Side-chain substitutions in a minibinder against a DUF47 family protein

The target is a DUF47 family protein from a Euryarchaeota archaeon.

Target sequence: MEGSRRDKINEHLARSASKLALYYEALDVGQVERLKEVLLGKTSLQARRIERRQRDLLRHATDEMVEACVMIGPDKVEKEVREILDKMPEIIVAKDQKKFLLNRLDRIEKEAERLRLKDEQKKLYHCETIAGVAKSVVFWDESLPLFSRLLSSLIE

Starting minibinder sequence: MKELTSSGERLQVLLQFIYYAHKKGGFRSFKSLEDFDEALEEFKEETGLDDEEFKEIKKFLKDWYKDFRKELKEFFGEDFDEDEEEEEEE

Every structure and outcome here is computed, and none is measured.

Does changing the binder's glycine 26 to histidine and aspartate 83 to glutamate enhance affinity over the starting sequence?

Prediction: No, affinity is diminished. Both loop residues originally just graze the target, Gly26 at Glu25 and Asp83 at Gln46, and the variant cannot be placed reliably. The loop may need glycine's flexibility, but the two effects are not separated. The starting design remains the parent sequence, the best so far, on which the next step builds.

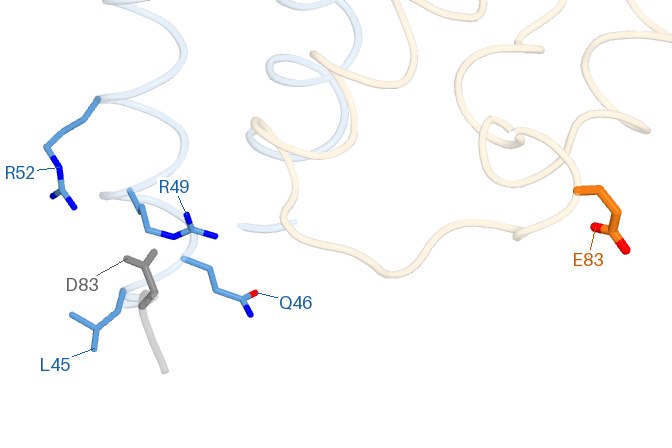
Aspartate 83 to glutamate on the parent's pose near target Gln46 and Arg49, with the old side chain gray, the new one orange and target residues blue. These views use one predicted model apiece and draw its polar contacts as dashes; the description keeps to bonds found in a majority of the models.

Does changing phenylalanine 27 to tyrosine give a stronger binder than the parent sequence, or a weaker one?

Prediction: A weaker one. The binder's Phe27 rests against target Glu25 and forms a backbone hydrogen bond with it, whereas the tyrosine variant has no convincing bound position. The added hydroxyl may be poorly accommodated beside this loop contact. Phe27 stays.

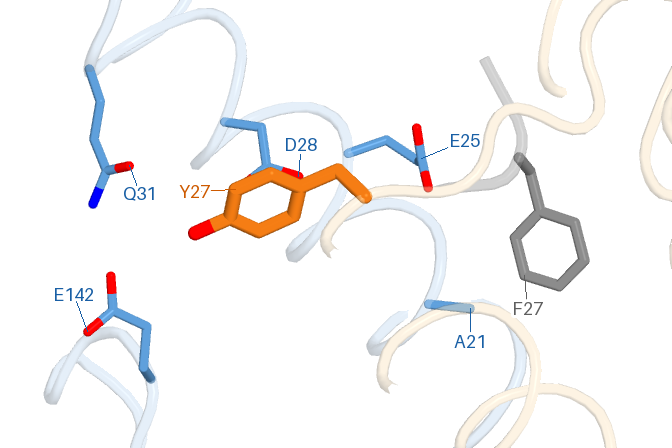
Phenylalanine 27 to tyrosine, overlaid on the parent's pose near target Ala21, Glu25 and Asp28.

With leucine 11 changed to methionine and leucine 15 to phenylalanine, would the binder lose grip on the target?

Prediction: No, its grip would tighten greatly. In the binder's first helix, Leu11 touches target Asn10, Leu13, Ala14 and Ile155, while Leu15 meets target Leu151 and Ser152. Afterwards the binder shifts: Met11 keeps target Leu13 and Ala14, and Phe15 lies against target Ala17, Leu20 and Ser148. Binder Leu14 and Phe68 gain contacts, while a few others lapse.

The larger ring plausibly fills the space beside the small target Ala17, with flexible methionine adapting alongside, though neither can be credited alone. Both substitutions enter the parent sequence.

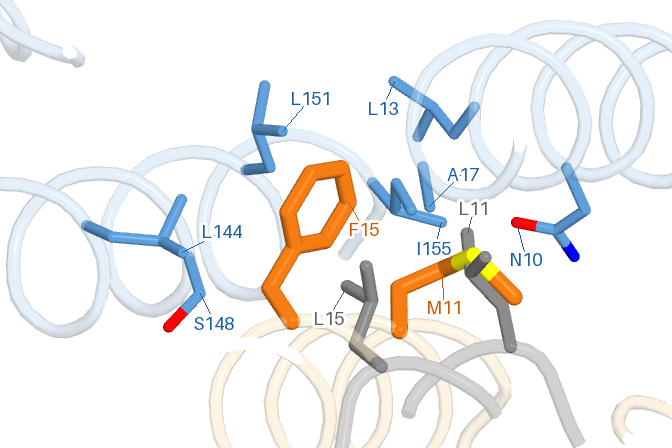
Leucine 11 to methionine and leucine 15 to phenylalanine, with target Leu13, Ala17 and Ser148.

Does changing tryptophan 64 to asparagine and leucine 72 to tyrosine undermine what the parent sequence already does well?

Prediction: Yes, severely. In the binder's third helix, Trp64 hydrogen-bonds to target Ser18 and covers Ala21, while Leu72 meets target Leu22 and Glu25. The variant yields no dependable complex. Asparagine may be too short to replace the indole, or tyrosine too bulky for its site. Neither is kept.

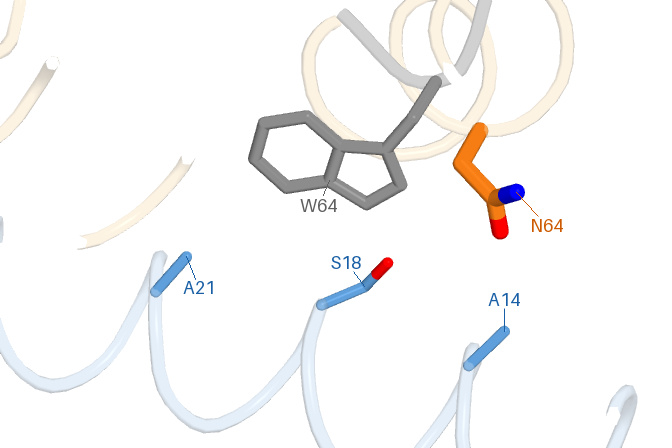
Tryptophan 64 to asparagine, with target Ala14, Ser18 and Ala21.

On changing glutamine 16 to leucine and phenylalanine 80 to tryptophan, does binding match, exceed or fall short of the parent's?

Prediction: It falls short. Neither original residue touches the target consistently. Leu16 now reaches target Pro145 and Ser148 and the binder shifts, while Trp80 still has no lasting contact. A new hydrophobic contact evidently need not mean a better overall fit, and the pair is dropped.

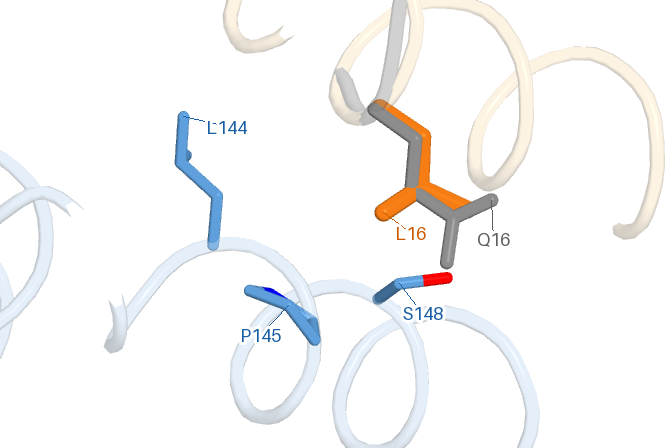
Glutamine 16 to leucine, with target Leu144, Pro145 and Ser148.

How does changing leucine 14 to isoleucine and arginine 28 to tyrosine affect complex formation?

Prediction: It is strongly disfavoured. Leu14 sits against target Ala17, which Ile14 hardly reaches. Tyr28 preserves the backbone hydrogen bond to target Glu25 but transfers its packing from that residue to Val29. The binder shifts and its Phe76 gains contacts, apparently without making up the difference. Isoleucine's branching or the loss of positive charge near target Glu25 could be responsible. The parent stands.

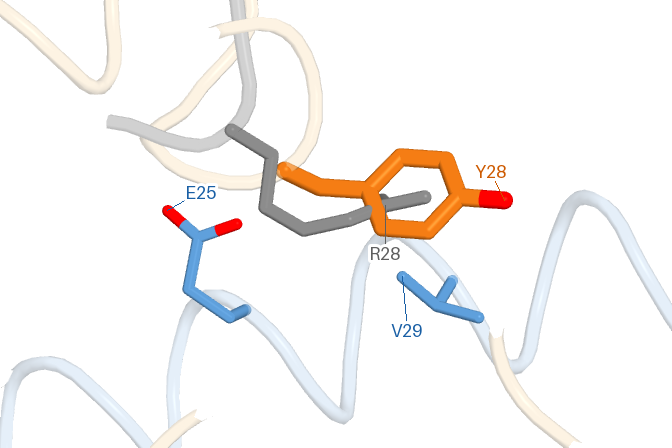
Arginine 28 to tyrosine, with target Glu25 and Val29.

Does the glutamine 12 to phenylalanine variant show enhanced affinity over the parent sequence?

Prediction: No, it is diminished. Either side chain leans on target Arg149. Despite gains elsewhere, binder Phe15 loses target Leu20 and binder Ile18 loses target Tyr24, suggesting that the ring disturbs the seating of the first helix. Gln12 is retained.

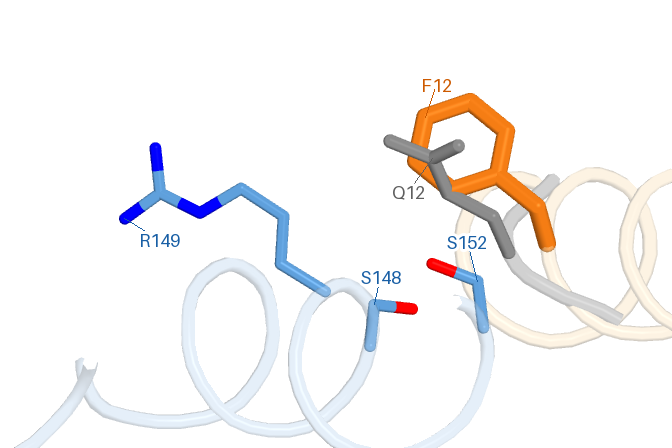
Glutamine 12 to phenylalanine, with target Ser148, Arg149 and Ser152.

Which better describes the tyrosine 19 to asparagine variant: a stronger binder than the parent, or a weaker one?

Prediction: Neither; it binds about equally. Tyr19 contacts target Asp141, whereas the shorter Asn19 only brushes target Glu142, and binder Phe76 picks up target Ala26. The ring at position 19 seems to contribute little, but the parent sequence is unchanged.

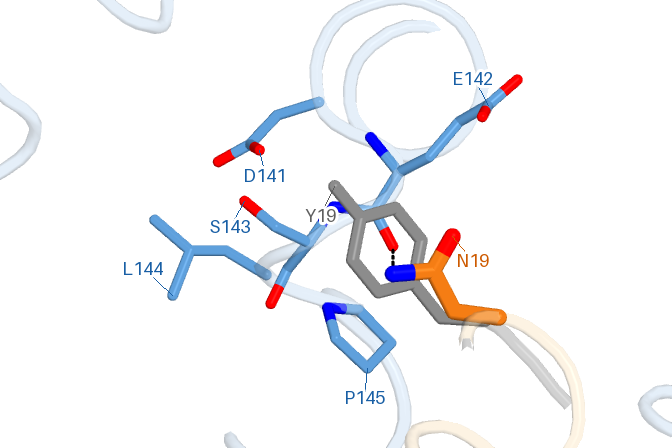
Tyrosine 19 to asparagine, with target Asp141 and Glu142.

If serine 7 were changed to tyrosine and isoleucine 18 to phenylalanine, would the binder lose grip?

Prediction: Yes, its grip would loosen sharply. Ser7 hydrogen-bonds to target Asn10, and Ile18 fits against target Ala17, Ala21 and Tyr24. With both enlarged, no credible binding arrangement emerges. Crowding between closely packed helices is a likely cause, though either ring could produce it. Both are discarded.

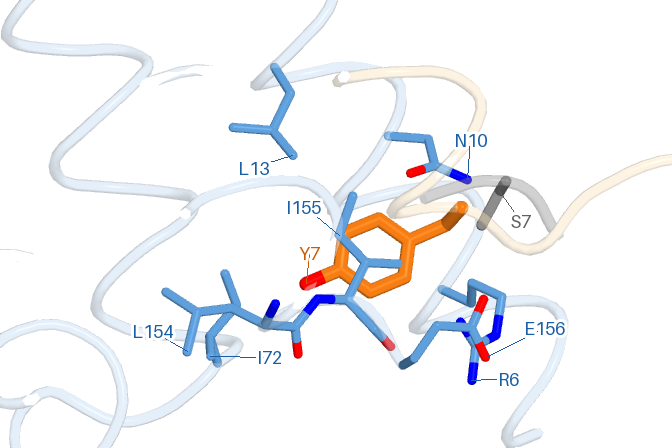
Serine 7 to tyrosine, superimposed on the parent's pose near target Arg6, Asn10 and Leu13.

Does changing isoleucine 18 to valine undermine what the parent sequence does well?

Prediction: No, it builds on it. Val18 keeps target Ala21 and Tyr24 and gives up Ala17, while binder Phe76 gains target Ala26. Valine is branched and hydrophobic like isoleucine but one carbon smaller, which may let the helices settle together more comfortably. Val18 is carried forward.

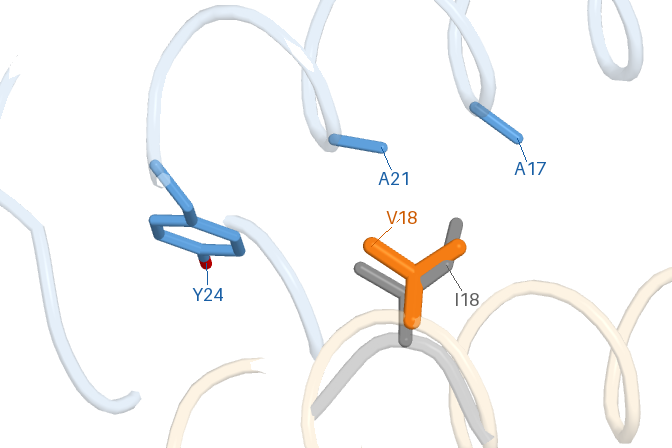
Isoleucine 18 to valine, with target Ala17, Ala21 and Tyr24.

Does the glutamate 71 to tyrosine variant retain, exceed or fall short of the parent's binding?

Prediction: It roughly retains it. Glu71 forms a salt bridge with target Lys19 and touches Leu22. Tyr71 keeps only the Leu22 contact, which binder Leu72 loses. The salt bridge appears dispensable, perhaps because the ring's packing compensates. Glu71 remains in the parent.

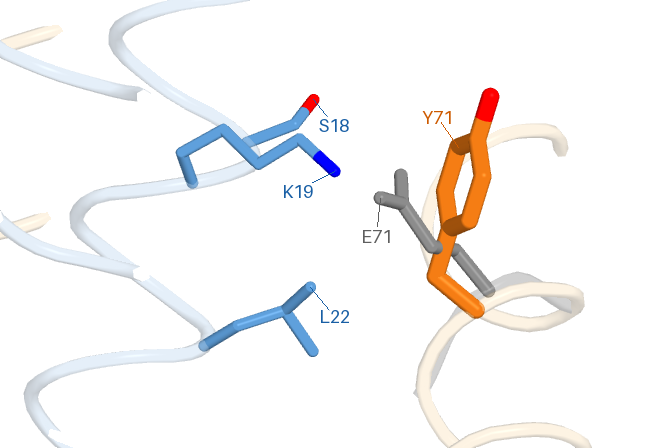
Glutamate 71 to tyrosine, with target Ser18, Lys19 and Leu22.

What does changing phenylalanine 15 to isoleucine and phenylalanine 68 to asparagine do to complex formation?

Prediction: It disfavours it heavily. Phe15 spans target Leu13, Ser16, Ala17, Leu20 and Ser148, and Phe68 covers target Ser18, Ala21 and Leu22. Without these rings, the binder's placement becomes uncertain. Lost hydrophobic surface is the probable reason, although each substitution's share is unknown. Both phenylalanines stay.

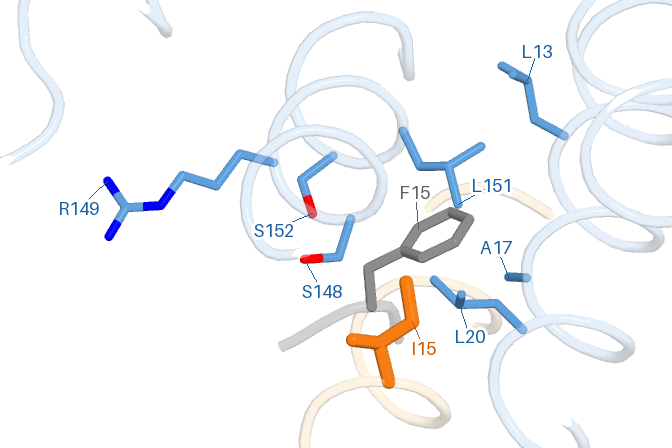
Phenylalanine 15 to isoleucine, with target Leu13, Ala17, Leu20 and Ser148.

Is affinity enhanced over the parent sequence by changing leucine 72 to proline?

Prediction: No, it is diminished. Leu72 lies against target Leu22 and Glu25, while proline scarcely reaches Leu22. Binder Met11, Phe75 and Phe76 also lose interactions. Proline lacks the backbone hydrogen that helps hold a helix together, so it may distort the third helix. It is not adopted.

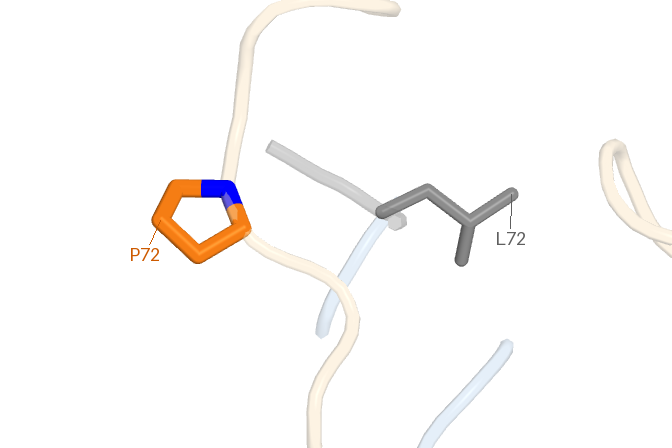
Leucine 72 to proline, with the parent binder laid onto the variant's pose.

Is the serine 7 to threonine variant a stronger binder than the parent, or a weaker one?

Prediction: A weaker one. The hydrogen bond from Ser7 to target Asn10 gives way to glancing contact with target Arg6 and Asn10. Threonine still has a hydroxyl, but its extra methyl may turn that group away or suit the helix less well. Ser7 is kept.

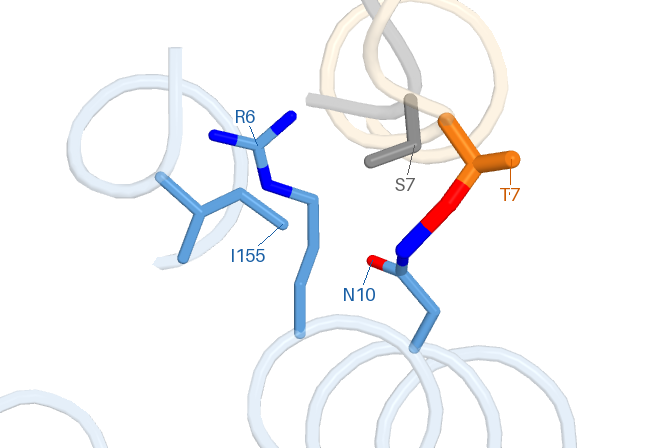
Serine 7 to threonine, with target Arg6, Asn10 and Ile155.

Would changing valine 18 to proline and phenylalanine 68 to histidine cost the binder its grip?

Prediction: Yes, its grip would loosen greatly. Val18 meets target Ala21 and Tyr24, and Phe68 meets target Ser18, Ala21 and Leu22, but the variant finds no well-defined seat. Proline may kink the first helix, and the more polar histidine may suit this largely nonpolar patch poorly. The parent is unchanged.

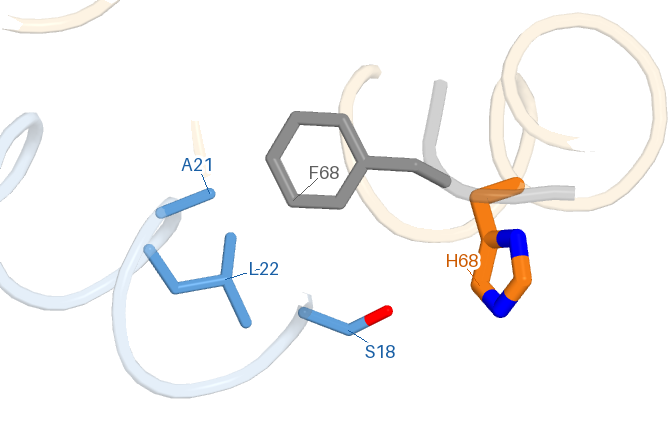
Phenylalanine 68 to histidine, overlaid on the parent's pose with target Ser18, Ala21 and Leu22.

Does changing serine 6 to proline and valine 13 to alanine undermine the parent's hold on the target?

Prediction: No, it builds on it. Neither position makes lasting target contact before or after. However, binder Leu4 now rests on target Arg149, Ser152 and Ser153, while Ser7 loses its hydrogen bond to target Asn10 and Met11 leaves target Ile155. The effect is presumably indirect: proline near the start of the helix may orient the preceding loop, and alanine favours a helix more than valine does. The two are kept together.

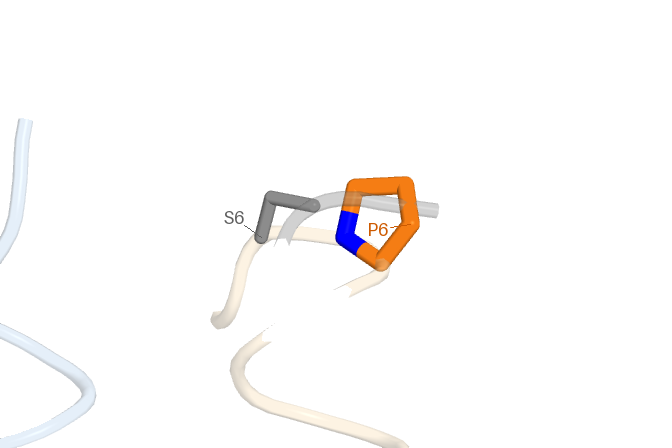
Serine 6 to proline, with no target residue near enough to be drawn.

The best design overall is predicted to bind far better than the start. It carries serine 6 to proline, leucine 11 to methionine, valine 13 to alanine, leucine 15 to phenylalanine and isoleucine 18 to valine.

Final sequence: MKELTPSGERMQALFQFVYYAHKKGGFRSFKSLEDFDEALEEFKEETGLDDEEFKEIKKFLKDWYKDFRKELKEFFGEDFDEDEEEEEEE

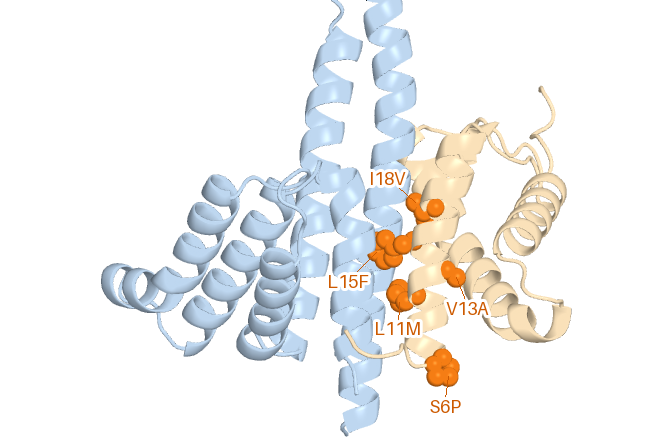
The whole final complex, with the target pale blue, the binder pale orange and side chains that differ from the start as orange spheres.

What does this target want from a binder?

The predictions favour hydrophobic coverage of the target helix running from Asn10 to Val29. On the binder's first helix, that means flexible Met11, Leu14, a broad aromatic ring at 15 and a compact branched residue at 18. On the third helix, Trp64 offers a hydrogen bond to target Ser18, Phe68 and Leu72 cover target Leu22, and Phe75 and Phe76 extend to target Leu57 and Val29, respectively. Between these helices, binder Phe27 and Arg28 hold target Glu25 through backbone hydrogen bonds, while Leu4 near the amino terminus adds packing around target Ser152. Binder positions 19 and 71 appear more tolerant.

The predictions disfavour threonine at binder position 7, phenylalanine at 12, tyrosine at 27 and proline at 72. Paired substitutions also caution, less conclusively, against bulky rings at 7 and 18, proline at 18, isoleucine at 14 or 15, and smaller polar residues at 64 and 68. Throughout, how well the helices sit on the target seems to matter more than any single added contact.